Client: My target is the molybdenum cofactor biosynthesis protein MoaE from Acinetobacter baretiae: MTLNDFSRIHDTELAQSIFDDISMFPECGGIGIFIGTVRNHHLGREVDGLKYTAYTPIAEKMIRQIETEICQKYAVPYVRVIHRIGRLAIGNKAIIAIAYAAHRVEAFQACEEAVERVKHEVPIWKEEFYSDGTHQYVQGCCIRKDQHTQHEHF

The starting minibinder is: MIEIFVYSDLPAESPILQSIVNDLVEKLRKVYGEDVEIDVTVEIDPELFGDPNIVQGRIEVLN

Predicted complex (target, then binder):
């Protein structure tokens, strides 16, 4: 069997098929999973929904690079991060990450760092929509003029 | 024995979180047999990403 080749950026509900590769790693005794969802509150305000925007070809490439680098750093065989874009409602899954490792500690560390790197390095913009009908960009890395995206190298 | 660590901004009782964990457990049992020992630990982070006030919980594996 070969590893599944799937997109890292999805404009639909994130599928749990990300777990299908687990059968390829029978010697792994540790699995780290991160699940981030749309919550109904942020900074004391009621949130009606979120919108995520990305330039998919660049985001895909950067996520795949991060996965590879983290596998090398922690000597683990498998790290995957998928992220949803478009308009999301309360309770929708925005991000899922998974890592397989020989032990729980490595799996957790790899999974946590993968999410942190995707959040901070990959240009995925987040808009929050509030119950009063206003909206605000909360997290953003704008490729056009963000100071930490165009000049970062591996 | 397989140890699963789940890190989420959802509470441990969340139907969403429970569904995801149960699906993973079901897939593991199909691959490794119904008798495989699986231990799931859940760490809840209301602020996402490593808040020092994270409350750890344990989800009982059913079926």
């Amino acid at each position: 069997m070969t590893l599944n080749d799937f997109s890292r950026i999805h404009d639909t509900e994130l599928a749990q098929s990300i777990f299908d590769d687990i059968s390829m790693f029978p010697e792994c005794g540790g699995i780290g999973i991160f699940i981030g969802t749309v919550r109904n509150h942020h900074l004391g305000r009621e949130v009606d929904g979120l919108k995520y925007t990305a330039y998919t070809p660049i985001a895909e490439k950067m996520i795949r690079q991060i996965e590879t680098e983290i596998c090398q750093k922690y000597a683990v065989p498998y790290v995957r991060v998928i992220h949803r874009i478009g308009r999301l409602a309360i309770g929708n899954k925005a991000i899922i990450a998974i890592a397989y490792a020989a032990h729980r500690v490595e799996a957790f560390q790899a999974c946590e760092e993968a999410v942190e790197r995707v959040k901070h390095e990959v240009p995925i913009w987040k808009e929050e929509f509030y119950s009063d009908g206003t909206h605000q960009y909360v997290q953003g890395c704008c490729i056009r003029k963000d100071q930490h995206t165009q000049h970062e190298h591996f | 024995m397989i140890e699963i660590f789940v890190y989420s901004d959802l509470p441990a009782e969340s139907p969403i979180l429970q569904s995801i964990v149960n699906d993973l457990v079901e897939k593991l049992r199909k691959v490794y047999g119904e008798d495989v020992e699986i231990d799931v630990t859940v760490e809840i982070d209301p602020e996402l990403f490593g808040d020092p006030n994270i409350v750890q919980g344990r989800i009982e594996v059913l079926n």

How does it sit?

Consultant: Every structure and outcome here is a computed prediction, with no assay behind it. The binder's first strand pairs with a target strand, with E3, F5 and Y7 hydrogen bonding through their backbones to target G29, I31, I33 and I35. Just beyond, binder D9 hydrogen bonds to target T37. The binder's helix lies against target Q16, F19 and I22, while its loop residues L48 and F49 reach target F34 and the helix carrying V115. Each mutant is compared with the template, the best design so far.

Client: What does I20Q/D23S do to the binder?

Consultant: It is predicted to destabilize the complex. In the template's helix, I20 rests against target Q16, F19 and I35, and D23 touches Q16. The mutant has no reliable placement, so its contacts are unknown, but a polar glutamine plausibly suits that largely greasy patch poorly.

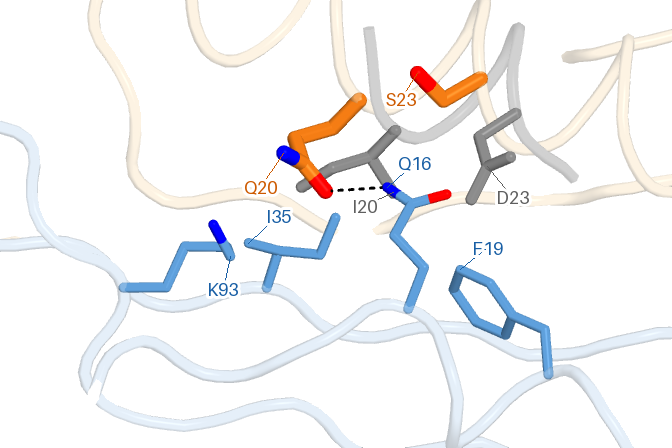
I20Q/D23S near target Q16, F19, I35 and K93, with old side chains gray, new ones orange and target residues blue. The close-ups each come from a single predicted structure, whose polar contacts are dashed; a bond that most other predictions lack is treated as absent in the text.

Client: And E3S/V6M, in the first strand?

Consultant: Predicted affinity is about the same, so the template stays. E3 pairs with target G29 and I31 through its backbone, which serine could also do, and V6 only grazes I33 and I35. The mutant's position is uncertain, so I cannot say whether the pairing survives.

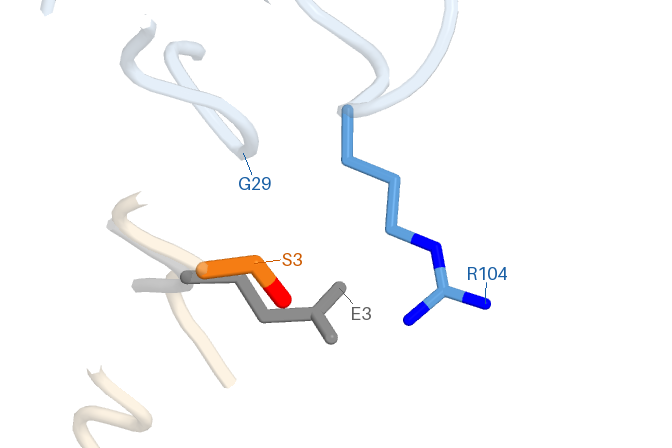
E3S with target G29 and R104.

Client: What about Y32M/P46D?

Consultant: It scores level with the template and is not kept. In the helix, M32 retains the contact with target P26 but lacks the tyrosine's hydrogen bond to the I22 backbone. Loop position 46 skims target R39 either way. The binder shifts, bringing its E3 against target R104, so the lost bond may be minor or offset.

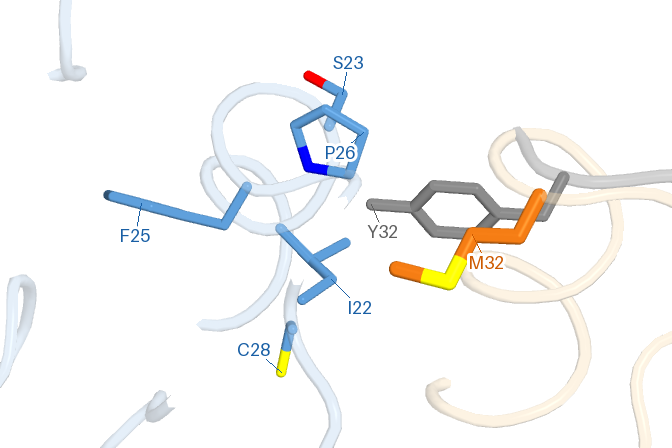
Y32M beside target I22, S23, F25, P26 and C28.

Client: How does E3D/D9E fare?

Consultant: The calculation has no real preference, and the template stands. D3 keeps the strand pairing and touches target R104. The longer E9 gives up one hydrogen bond to target T37 but holds the one to its backbone, pairs with I35 and forms a salt bridge with K119. Binder S8 loses its bond to I35, so gains and losses may cancel.

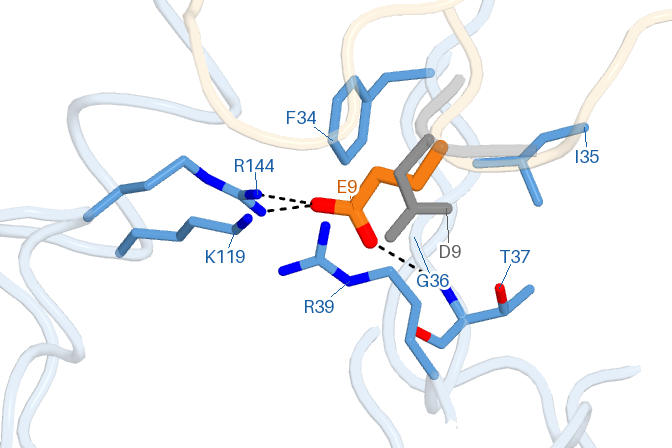
D9E among target F34, I35, G36, T37, R39 and K119.

Client: What happens with L24K/L48M?

Consultant: That mutant is predicted to bind more weakly. L24 in the helix lies against target F19, and L48 in the loop against F34. No trustworthy arrangement emerges for the mutant. I suspect the lysine, which puts a charge on a hydrophobic face, whereas methionine remains nonpolar.

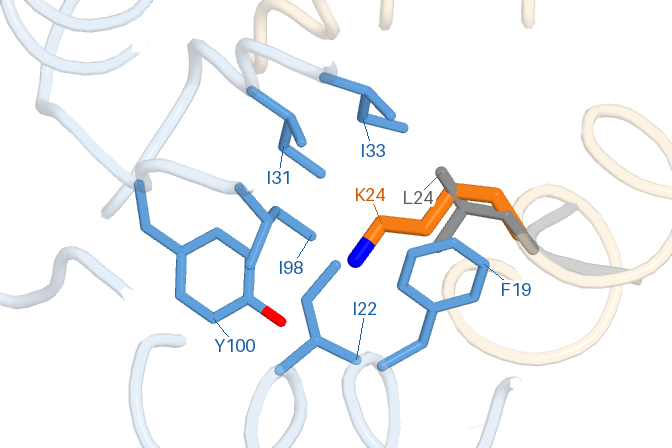
L24K laid onto the template's pose, near target F19, I22, I31 and I33.

Client: And I20L/D23A?

Consultant: Predicted affinity is essentially unchanged, so neither mutation carries forward. The binder shifts, yet L20 meets the same target Q16, F19 and I35, while A23 touches F19 instead of Q16. Set beside I20Q/D23S, this suggests that hydrophobic character at position 20 matters more than exact shape.

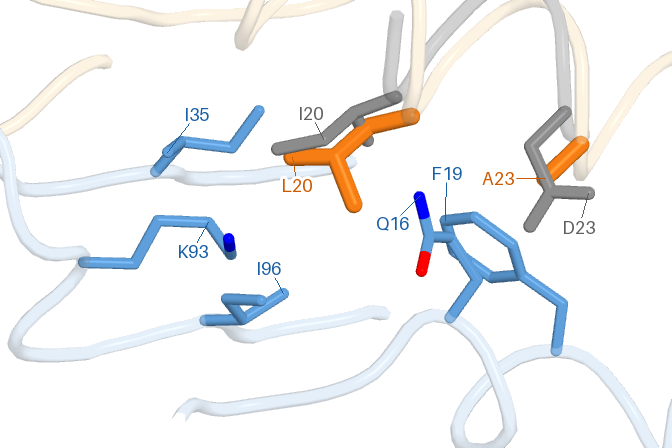
I20L/D23A with target Q16, F19 and I35.

Client: What does D9N/G57F give?

Consultant: Predicted affinity is far higher, and this becomes the template. N9 keeps the aspartate's hydrogen bonds to target T37 and its contact with R39. Position 57, in the third strand, has no lasting target contact before or after. Elsewhere, binder I2 gains target G29, and binder I4 and K27 gain I22, while binder L28 leaves I31 and Y32 leaves P26. These contacts do not explain so large a gain. Phenylalanine might firm up the binder's fold, but neither mutation can be credited alone.

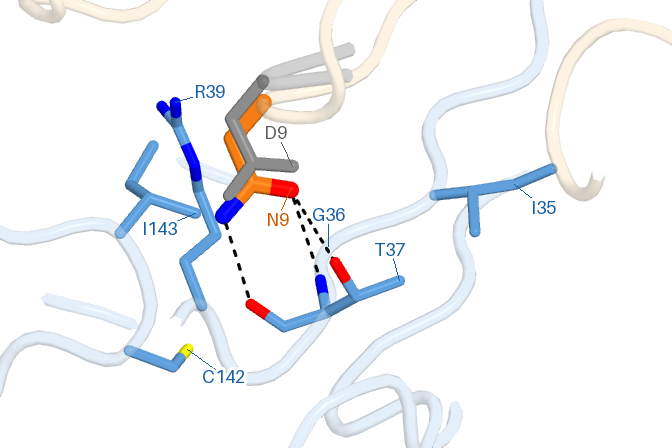
D9N with target I35, G36, T37 and R39.

Client: How about V6G/G50R?

Consultant: It scores about even with the new template, which stays. G6 still brushes target I33, and R50 in the loop only just reaches H151. Binder I4 and Y7 pick up I33, and Y7 also meets E112, while binder F49 loses F34 and E112. Neither mutated side chain seems central to the interface.

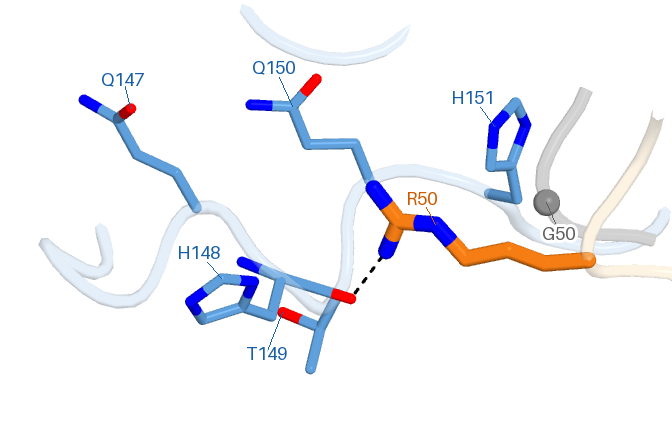
G50R near target Q147 through H151, with the old binder laid onto the new pose.

Client: And I2L/R58H?

Consultant: The pair is predicted to stabilize the complex, and both join the template. Just before the first strand, L2 keeps target G29 and I31 and adds I22 and G30. In the third strand, R58 sits near target R104, positive against positive, while H58 makes no steady contact. Broader packing, relief of that repulsion, or both could be responsible.

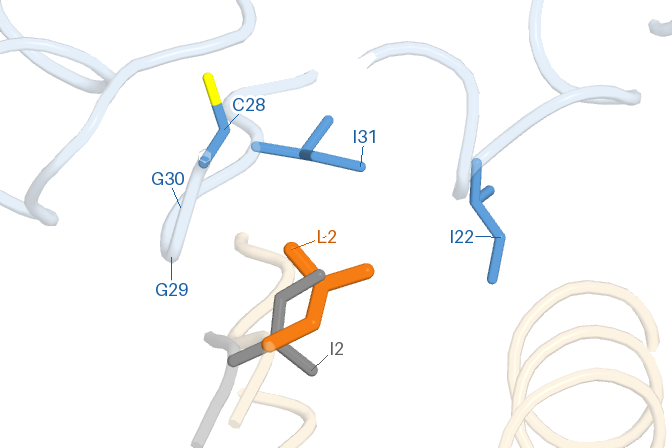
I2L with target I22, C28, G29, G30 and I31.

Client: What about N9S/F49E?

Consultant: It is strongly disfavored by the calculation. S9 loses the hydrogen bonds to target T37 and hardly reaches its neighbors. In the template, F49 nestles among target F34, F108, C111, E112 and V115, with a backbone hydrogen bond to E112. E49 gives all that up and sits near the likewise negative E116. Either loss could be costly.

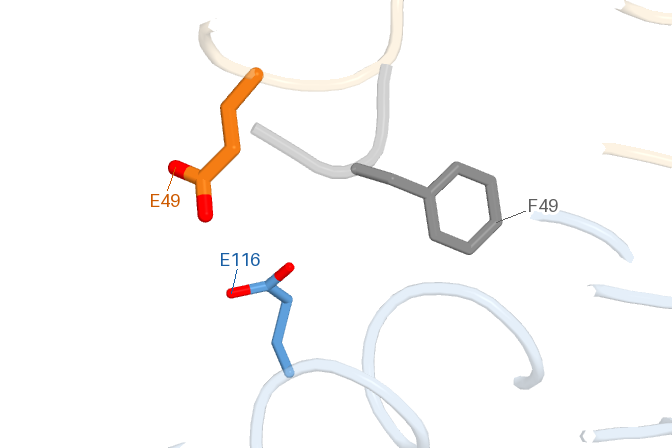
F49E near target E116, with the old binder laid onto the new pose.

Client: How does E47K/L48M do?

Consultant: This mutant is predicted to bind more tightly and becomes the template. Loop position 47 has no steady target contact with either charge. The flexible M48 keeps the leucine's contact with target F108 and extends to E112, while binder F5 gains F108 and binder F49 leaves it. The repacking may help, though the lysine's share is unknown. It also adds to the suspicion that L24K was the trouble in L24K/L48M.

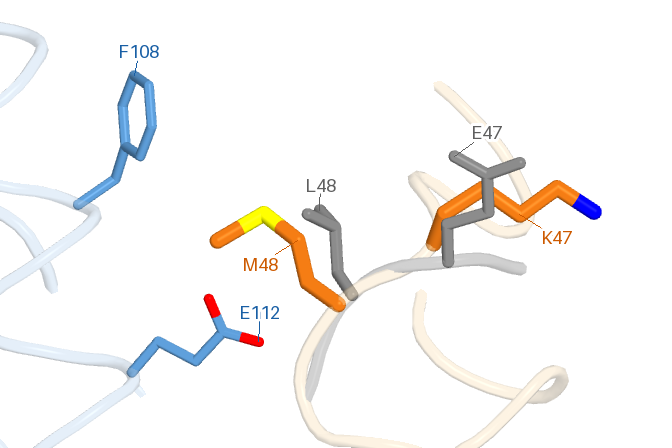
L48M and E47K with target F108 and E112.

Client: And L2W/F49H?

Consultant: It scores far below the template. The bulky W2 trades target I22 and G30 for C28. H49 merely grazes E112, losing the phenylalanine's contacts with F34, C111 and V115. Binder F5, M48 and I54 also lose contacts, with target F108, E112 and F34 respectively. Histidine is probably too polar for this patch, although the tryptophan may contribute.

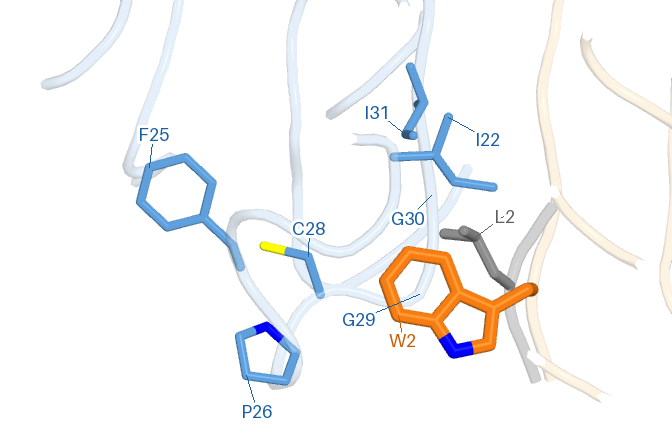
L2W near target I22, C28, G29, G30 and I31.

Client: What comes of Y7W/N9T?

Consultant: Predicted affinity barely moves, and the template is retained. W7 preserves the strand pairing and the contacts with target F34 and F108, adding packing against G32, I33 and C111. T9 keeps the hydrogen bonds to T37 and pairs with the I35 backbone. There appears to be room for a larger ring at position 7, though the added contacts bring no net gain.

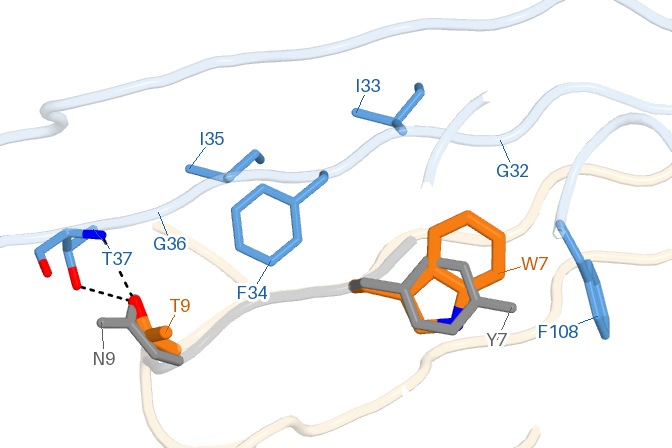
Y7W/N9T along target G32 through T37, with F108.

Client: And F5Y/I54F?

Consultant: The complex is predicted to be greatly destabilized. Y5 keeps its backbone pairing and its contact with target R104, but loses F108. Loop position 54 touches target F34 with either side chain. Binder E3 also loses its packing against R104, and binder F49 against C111. The added hydroxyl or the larger residue at 54 may disturb a close fit.

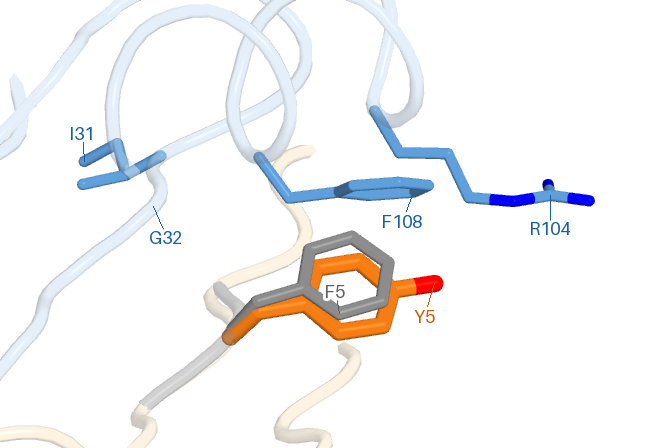
F5Y with target I31, G32, R104 and F108.

Client: What does E3R/N9S do?

Consultant: Predicted affinity is much lower. R3 keeps the strand pairing but replaces a salt bridge to target R104 with like charges side by side. S9 again lacks the hydrogen bonds to T37, and binder F5 and M48 lose target F108 and E112 respectively. Serine at position 9 is shared with N9S/F49E, but each time its partner offers an explanation too.

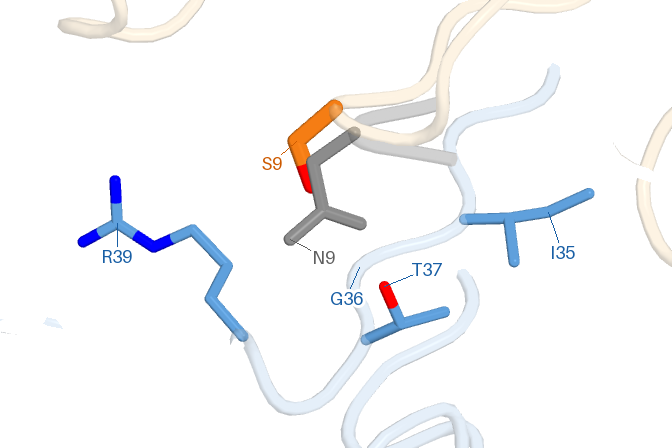
N9S with target I35, G36, T37 and R39.

Client: How about L17K/F49A?

Consultant: The calculation disfavors it heavily. Helix position 17 has no steady target contact either way, though lysine could affect the fold. A49 loses all of the phenylalanine's contacts, presumably being too small to fill the space. Binder Y7 gains target I33 and E112, but binder L2 loses I22 and I54 loses F34.

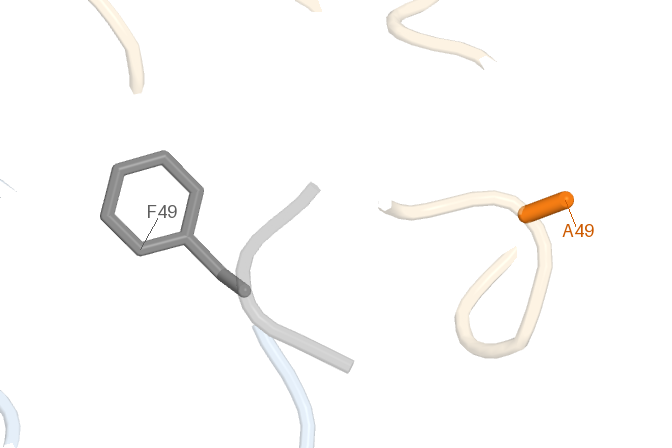
F49A with the old binder laid onto the new pose and no target residue close enough to draw.

Client: Which design comes out best overall?

Consultant: The one carrying I2L/D9N/E47K/L48M/G57F/R58H. It scores far above the start, and its modelled interface is confident. Its sequence is: MLEIFVYSNLPAESPILQSIVNDLVEKLRKVYGEDVEIDVTVEIDPKMFGDPNIVQFHIEVLN

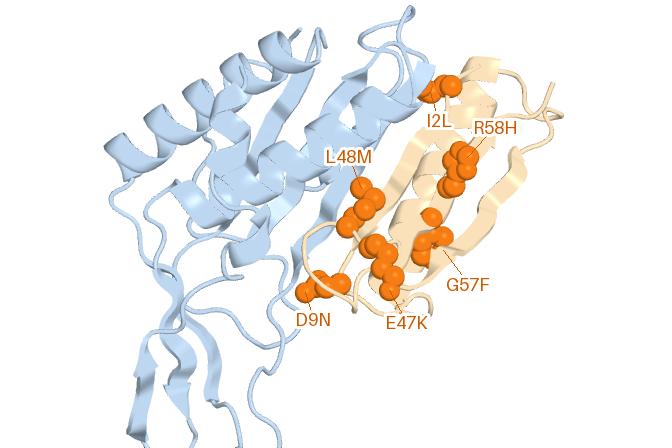
The final complex, with the target pale blue, the binder pale orange and side chains that differ from the start as orange spheres.

Client: So what does this target want from a binder?

Consultant: The predictions favor a strand whose positions 3, 5 and 7 pair with the target backbone from G29 to I35, followed by a residue at 9 that hydrogen bonds to T37, such as asparagine or threonine. Around target F34, F108, C111 and V115, they favor a hydrophobic cluster: phenylalanine at binder 5 and 49, tyrosine or tryptophan at 7, methionine at 48 and isoleucine at 54. On the strand's other side, aliphatic residues at binder 2, 4, 20 and 24 cover target F19, I22, I31, I33 and I35. An acidic residue at binder 3 complements target R104, though serine scores similarly in the starting design.

Mutants with a positive charge near target R104, glutamine at binder 20, lysine at 24, serine at 9, or a small or polar replacement for F49 are disfavored, as are those with tryptophan at 2 or F5Y/I54F. Because the mutations come in pairs, each single-position preference remains an inference.